Biochemist: The target is an AsnC family transcriptional regulator from Pseudomonadota, possibly a single domain of it: MTFIVMVELERERIDQLDAFRRIVRKEVQVQQCYYVTGEADFTLICTARNMADFEALTQRLFFENANVRRFRTSVVMDRAKVGLSVSTEEE

The starting design is a 78-residue minibinder: SSEKAEEYFEELEELLEEGDYKSFNKVFFKLMGAMLEELKELASDGSEVEFYFYVDKGNYEDTLEVAKEQYKALKKLQ

A model of the two together, with the target as the first chain:
Amino acid sequence: MTFIVMVELERERIDQLDAFRRIVRKEVQVQQCYYVTGEADFTLICTARNMADFEALTQRLFFENANVRRFRTSVVMDRAKVGLSVSTEEE
Amino acid sequence: SSEKAEEYFEELEELLEEGDYKSFNKVFFKLMGAMLEELKELASDGSEVEFYFYVDKGNYEDTLEVAKEQYKALKKLQ
Repeated sequence: MTFIVMVELERERIDQLDAFRRIVRKEVQVQQCYYVTGEADFTLICTARNMADFEALTQRLFFENANVRRFRTSVVMDRAKVGLSVSTEEE
Repeated sequence: SSEKAEEYFEELEELLEEGDYKSFNKVFFKLMGAMLEELKELASDGSEVEFYFYVDKGNYEDTLEVAKEQYKALKKLQ
């Protein structure tokens, strides 16, 4: 299962953003992590075997991290296209 | 599955009132799983449904209220 998680932090100083990045980098189930514009601070792409495995991941990432205020999760129903490349060709 | 989600909502109300947040979180993800299964049935019928797991760690009442609003929206599509 693939999940897109929008994460909102309580404190957003540079050291606290870096602390969150370090936690996420240790988690093999977090495939991607982006620092984003908007109401959320980070957007994560996570994988889990099932709902119980995802719940356990949220415990480690979010409930055990006092600086996480809110998170909102979308379930990926279909991976229609996956890629990050940016074309450098004009015309 | 409607009966399952409604039972989870009743259980969550009780757990919130008791202040048992660890059990609340476990039952909350069971509710989300049940609602996701209902959504999958609708998605195979071609319906579009807005659904996400919303958690506010500082406000369990708001966490539950958002889930109730989403469930009402899900039921309207059935």

Where do they meet?

Structural biologist: The structures are computer models, and every effect on binding is predicted from them, not measured. The binder lays a strand alongside a target strand, with backbone hydrogen bonds from its Phe53, Val55 and Lys57 to target Thr73, Phe71 and Arg69. Its second helix rests against a target helix carrying Phe54 and Phe63, and also reaches target Val75.

Biochemist: The first trial changes the binder's phenylalanine 53 to methionine, tyrosine 54 to arginine and lysine 57 to alanine. What happens?

Structural biologist: Phe53 sits among target Phe3, Met51, Phe54, Thr73 and Val75. Tyr54 touches target Arg70, and Lys57 hydrogen-bonds to the backbone of target Phe62, Asn65 and Val68. Predicted binding is sharply reduced. Met53 loses target Val75, Arg54 puts positive charge beside target Arg70, and Ala57 keeps only its backbone bond. Each could contribute.

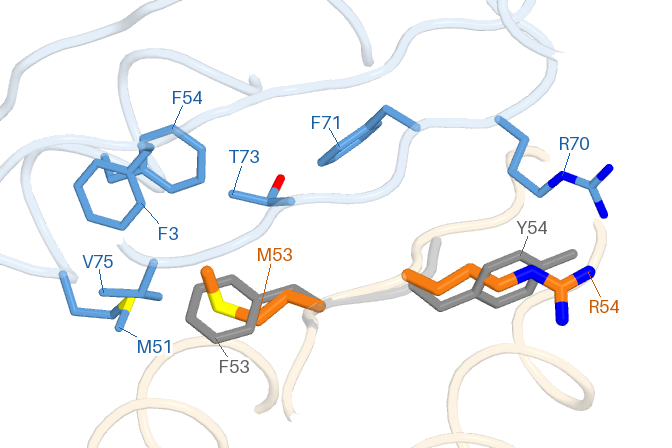
Phenylalanine 53 to methionine and tyrosine 54 to arginine near target Met51 and Arg70, with old side chains gray, new ones orange and target residues blue. Each close-up shows one of several predicted models, with close polar atoms joined by dashes; the description keeps to bonds found in a majority of the models.

Biochemist: What about lysine 4 to glutamate, tyrosine 52 to serine and lysine 57 to proline?

Structural biologist: Lys4 has no stable contact, Tyr52 leans from a loop onto target Arg72, and Lys57 caps the target helix. Predicted binding is reduced. Ser52 only grazes the target. Pro57 touches target Phe63 and Phe71 but cannot donate hydrogen bonds, a likely cost.

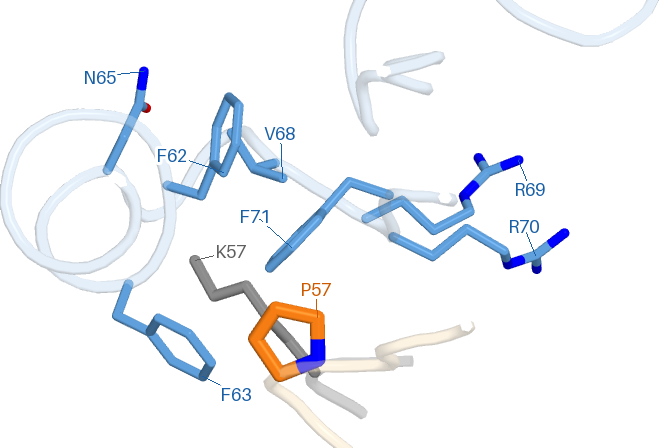
Lysine 57 to proline beside target Phe62, Phe63 and Arg69.

Biochemist: And leucine 36 to valine with phenylalanine 53 to tyrosine?

Structural biologist: Leu36, on the second helix, meets target Val75, which also borders Phe53. There is a large reduction in predicted binding. Val36 scarcely reaches that valine, and Tyr53 loses target Phe3 and Phe54. A hydroxyl may suit this nonpolar pocket poorly.

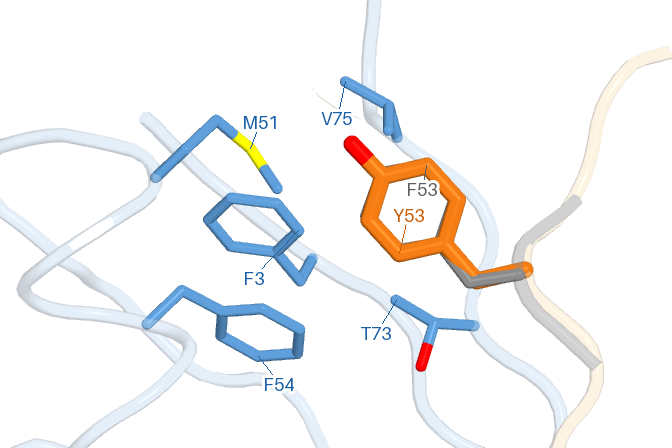
Phenylalanine 53 to tyrosine among target Phe3, Met51 and Phe54.

Biochemist: Next come leucine 36 to serine, phenylalanine 53 to methionine and aspartate 56 to glutamate.

Structural biologist: Leu36 and Phe53 share target Val75, while Asp56, on the strand, forms a salt bridge with target Arg70. Predicted binding is greatly reduced. Glu56 keeps the bridge, but Ser36 only brushes the valine and Met53 leaves it, so lost hydrophobic contact is plausible.

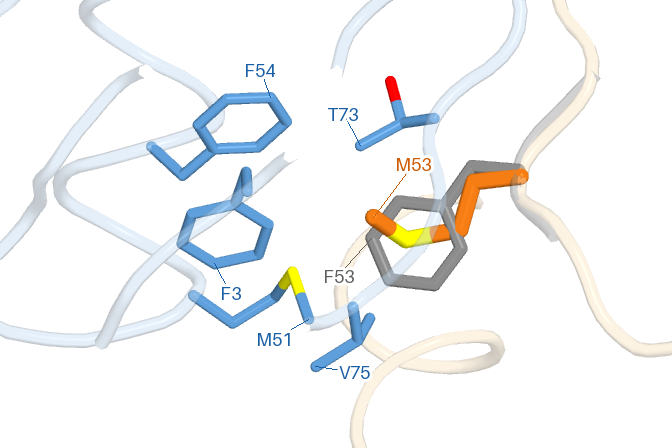
Phenylalanine 53 to methionine near target Met51 and Val75.

Biochemist: How does tyrosine 52 to tryptophan fare with aspartate 56 to glutamate?

Structural biologist: The original residues touch target Arg72 and Arg70, respectively. The pair reduces predicted binding. Both contacts and the salt bridge persist, so the contacts do not explain it.

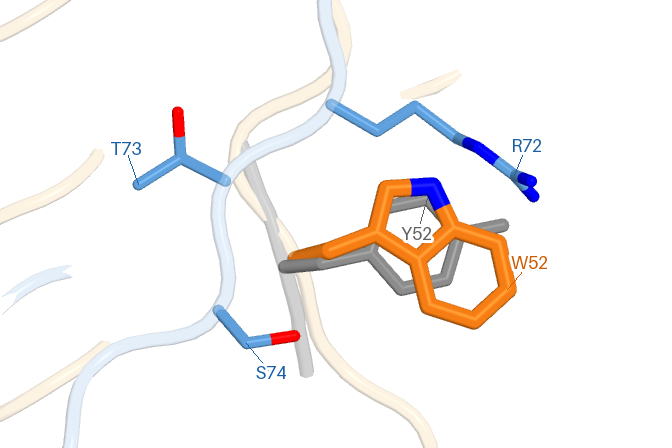
Tyrosine 52 to tryptophan beside target Arg72.

Biochemist: What about phenylalanine 53 to leucine with valine 55 to alanine?

Structural biologist: Phe53 occupies its pocket, and Val55, further along the strand, lies against target Phe63 and Phe71. Predicted binding is reduced. The backbone bonds hold, but Leu53 packs only against target Met51 and Phe54, and Ala55 loses target Phe63. Shrinking both probably loosens the fit.

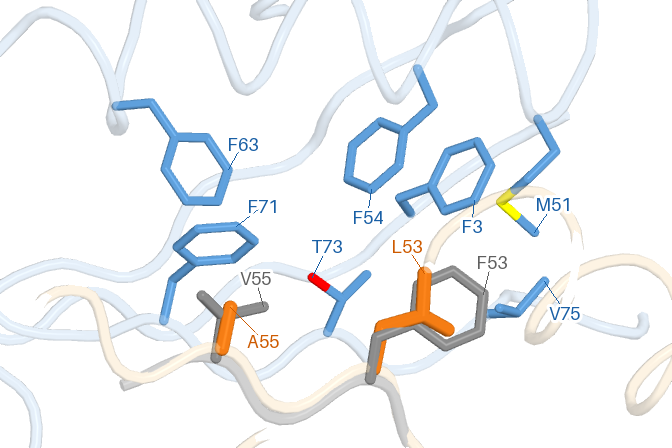
Phenylalanine 53 to leucine and valine 55 to alanine near target Met51, Phe63 and Phe71.

Biochemist: And glycine 33 to leucine with tyrosine 52 to aspartate?

Structural biologist: Gly33, in the second helix, hardly reaches target Met51, and Tyr52 rests on target Arg72. Here predicted binding is reduced. Leu33 now meets that methionine and Asp52 forms a salt bridge with the arginine, but Phe53 loses target Phe54. The added contacts may disturb neighboring packing.

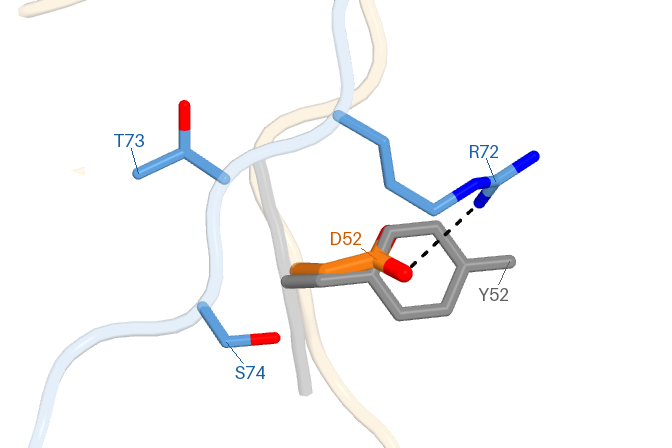
Tyrosine 52 to aspartate beside target Arg72.

Biochemist: Then tyrosine 52 to methionine, tyrosine 54 to glutamine and aspartate 56 to glutamate?

Structural biologist: Tyr52 contacts target Arg72, and the other two contact target Arg70. Predicted binding is strongly reduced. Both arginines stay engaged and Met52 adds target Met6, yet Phe53 loses target Met51 and Phe54. Perhaps the strand seats differently.

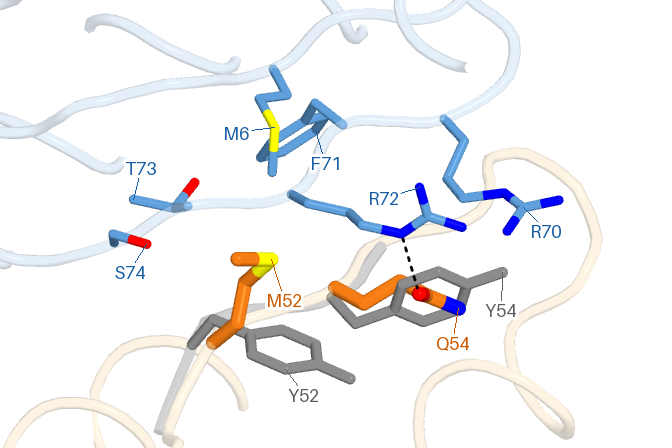
Tyrosine 52 to methionine and tyrosine 54 to glutamine near target Met6, Arg70 and Arg72.

Biochemist: What follows from valine 55 to threonine and lysine 57 to arginine?

Structural biologist: Val55 touches target Phe63 and Phe71, while Lys57 caps the target helix. The reduction in predicted binding is large. Thr55 keeps its contacts but brings a hydroxyl among aromatic rings, and Arg57 shifts its side-chain hydrogen bonds to the backbone of target Phe63, Asn65 and Ala66. Either the polarity or the altered cap could be responsible.

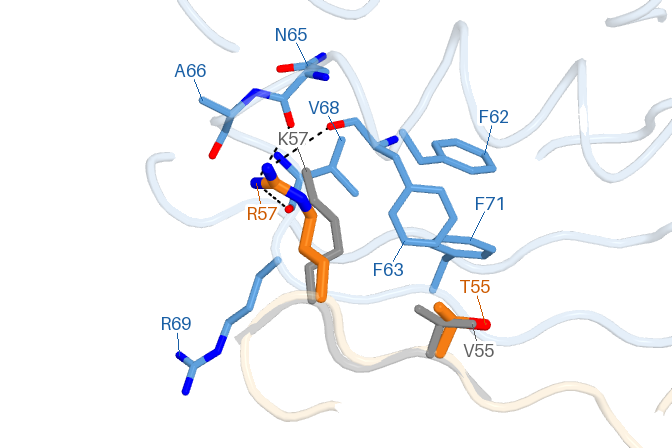
Valine 55 to threonine and lysine 57 to arginine near target Phe63, Asn65 and Phe71.

Biochemist: Now phenylalanine 29 to alanine, tyrosine 54 to serine and aspartate 56 to glycine.

Structural biologist: Phe29, on the second helix, contacts target Phe54, Glu55, Thr58 and Phe71, and the other two hold target Arg70. Predicted binding is sharply reduced. The binder cannot be placed reliably, so its new contacts are unknown. Trimming both helix and strand probably removes too much interface.

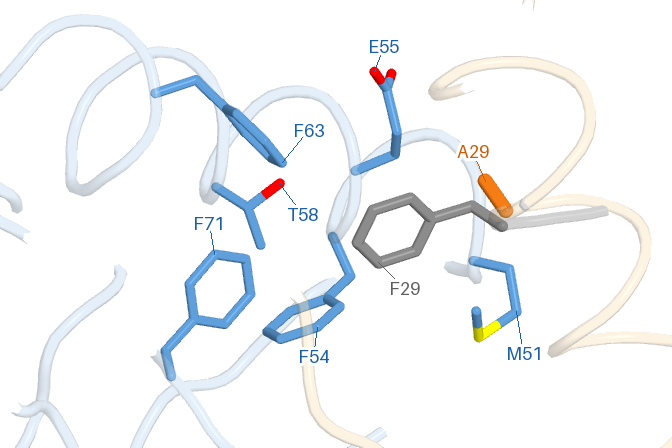
Phenylalanine 29 to alanine, overlaid on the earlier design's pose, near target Phe54, Glu55 and Thr58.

Biochemist: And asparagine 25 to isoleucine with phenylalanine 53 to leucine?

Structural biologist: Asn25, on the second helix, touches target Phe63, and Phe53 fills the pocket by target Met51. Predicted binding is improved, and this replaces the start as the working design. Ile25 keeps target Phe63, Leu53 contacts target Met51 and Thr73, and Phe29 loses target Phe71. Nonpolar isoleucine plausibly suits an aromatic neighbor better than asparagine does, though neither substitution is tested alone.

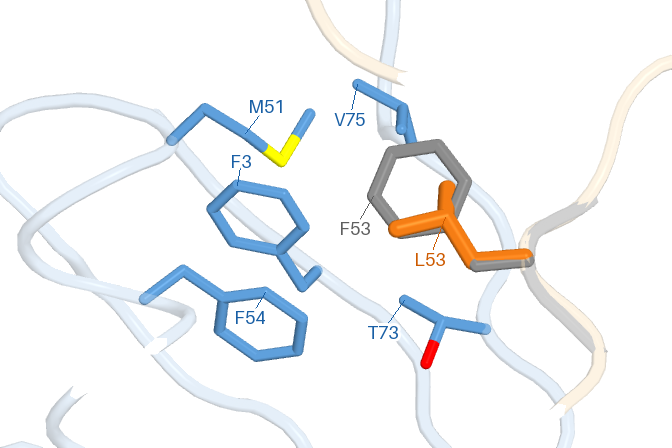
Phenylalanine 53 to leucine near target Met51 and Thr73.

Biochemist: From there, what about phenylalanine 29 to tyrosine and leucine 53 to tryptophan?

Structural biologist: Phe29 now touches target Met51, Phe54, Glu55 and Thr58, and Leu53 touches target Met51 and Thr73. Predicted binding is essentially unchanged, so the working design stays. Trp53 adds target Phe3 and Val75, but Tyr29 loses target Thr58 and Asp56 loses its salt bridge. Gains and losses may cancel.

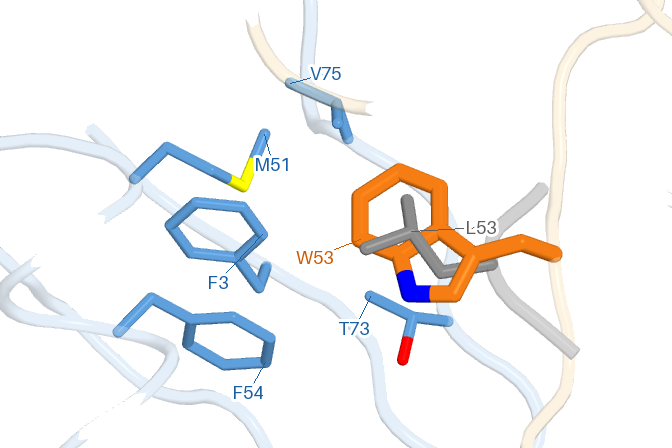
Leucine 53 to tryptophan among target Phe3, Met51 and Val75.

Biochemist: Next are phenylalanine 29 to glutamate, phenylalanine 51 to threonine and tyrosine 60 to glutamine.

Structural biologist: Phe29 lies against the target helix, while the binder's loop residue Phe51 and third-helix Tyr60 just skim target Val75 and Phe63. Predicted binding is greatly reduced. Glu29 moves to target Phe63, Thr51 grazes target Ser74, and Gln60 has no lasting contact. A carboxylate probably fits badly on a hydrophobic patch beside target Glu55.

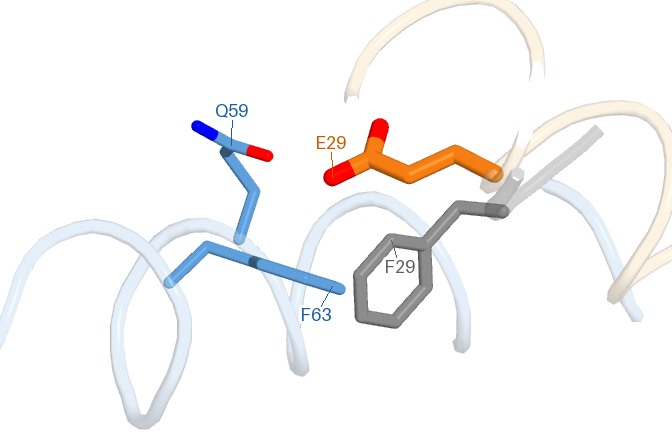
Phenylalanine 29 to glutamate near target Gln59 and Phe63, with the old binder overlaid on the new pose.

Biochemist: What about phenylalanine 29 to tyrosine, leucine 36 to glycine and tyrosine 54 to alanine?

Structural biologist: The old residues contact the target's helix, Val75 and Arg70, respectively. This trial strongly reduces predicted binding. Tyr29 keeps the same neighbors, but Gly36 loses contact and Ala54 trades target Arg70 for Arg72. Lost packing is a likely cause, and glycine may also weaken the binder's helix.

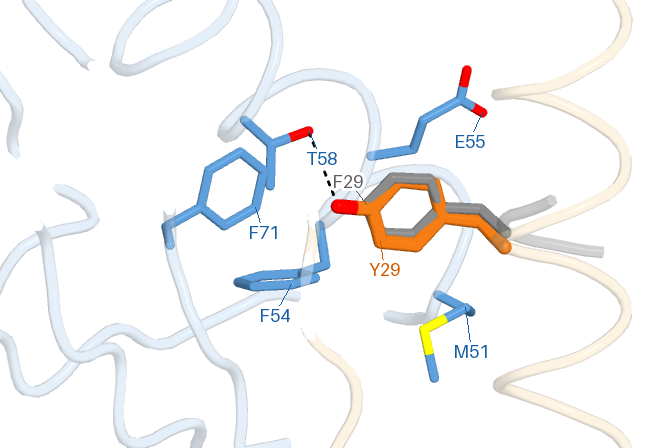
Phenylalanine 29 to tyrosine near target Met51, Phe54 and Thr58.

Biochemist: And tyrosine 21 to lysine, phenylalanine 29 to tyrosine and tyrosine 52 to serine?

Structural biologist: Tyr21, in the second helix, has no stable contact, Phe29 meets the target helix, and Tyr52 leans on target Arg72. Predicted binding is improved, and all three join the working design. Lys21 stays off the interface, and Tyr29 touches target Met51, Phe54 and Glu55. Ser52 hydrogen-bonds to target Arg72, which Tyr54 now also reaches. That may help, but Ser52 and Tyr29 each appear in losing trials too, so the credit belongs to the combination.

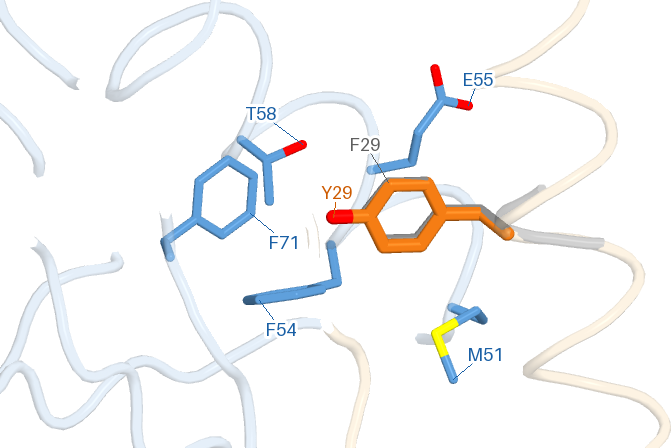
Phenylalanine 29 to tyrosine near target Met51, Phe54 and Glu55.

Biochemist: How about leucine 36 to methionine with valine 55 to glutamate?

Structural biologist: Leu36 touches target Val75, and Val55 touches target Phe63 and Phe71. Predicted binding is sharply reduced. Met36 adds target Met77, while Glu55 stays against both rings and Leu53 loses target Met51. Burying a charge is the likely penalty, consistent with the earlier result for polar Thr55.

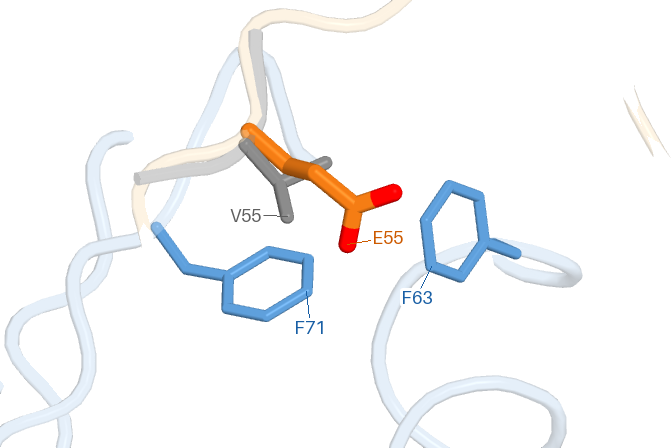
Valine 55 to glutamate beside target Phe63 and Phe71.

Biochemist: And tyrosine 54 to tryptophan with lysine 57 to tryptophan?

Structural biologist: Tyr54 spans target Arg70 and Arg72, and Lys57 caps the target helix. Predicted binding is greatly reduced. Both tryptophans reach target Phe71, but the capping hydrogen bonds disappear, as does the Asp56 salt bridge. Extra aromatic contact apparently cannot replace those polar interactions.

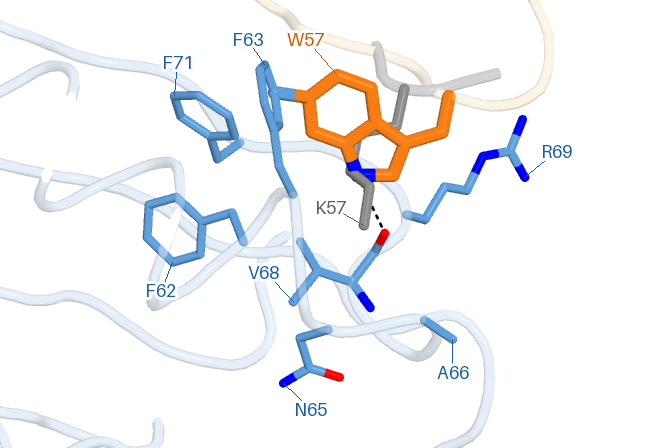
Lysine 57 to tryptophan near target Phe62, Phe63 and Phe71.

Biochemist: Which design is best overall?

Structural biologist: The working design carrying tyrosine 21 to lysine, asparagine 25 to isoleucine, phenylalanine 29 to tyrosine, tyrosine 52 to serine and phenylalanine 53 to leucine. Its predicted binding is improved over the start, and its interface is modelled with confidence: SSEKAEEYFEELEELLEEGDKKSFIKVFYKLMGAMLEELKELASDGSEVEFSLYVDKGNYEDTLEVAKEQYKALKKLQ

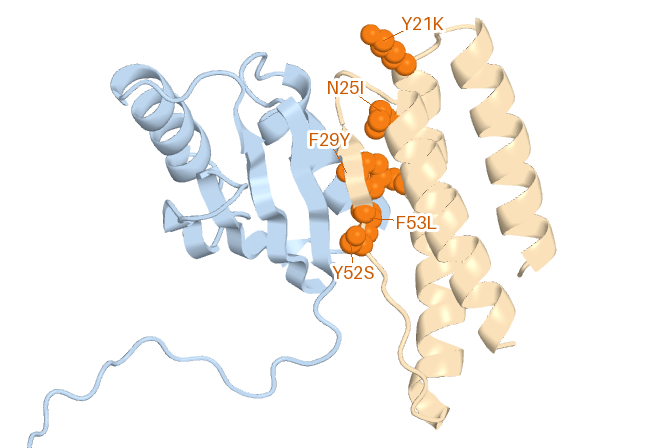
The whole final complex, with the target pale blue, the binder pale orange and side chains that differ from the start as orange spheres.

Biochemist: So what does this target want from a binder?

Structural biologist: The substitutions all come in groups, so preferences at single positions are inferences. The predictions favor a paired strand with hydrophobic side chains on one face: Leu53 by target Met51, where tryptophan also seems tolerated, and Val55 against target Phe63 and Phe71. On the other face, Ser52, aromatic Tyr54 and acidic Asp56 engage target Arg72 and Arg70. Just past the strand, Lys57 supplies an amine to the backbone at the end of the target helix.

On the binder's helix, they favor nonpolar Ile25 against target Phe63, an aromatic ring at 29 against target Phe54, and Leu36 on target Val75. They disfavor polar or charged residues at binder position 55, alanine or glutamate at 29, shorter side chains at 36, positive charge at 54 and every tested replacement of Lys57.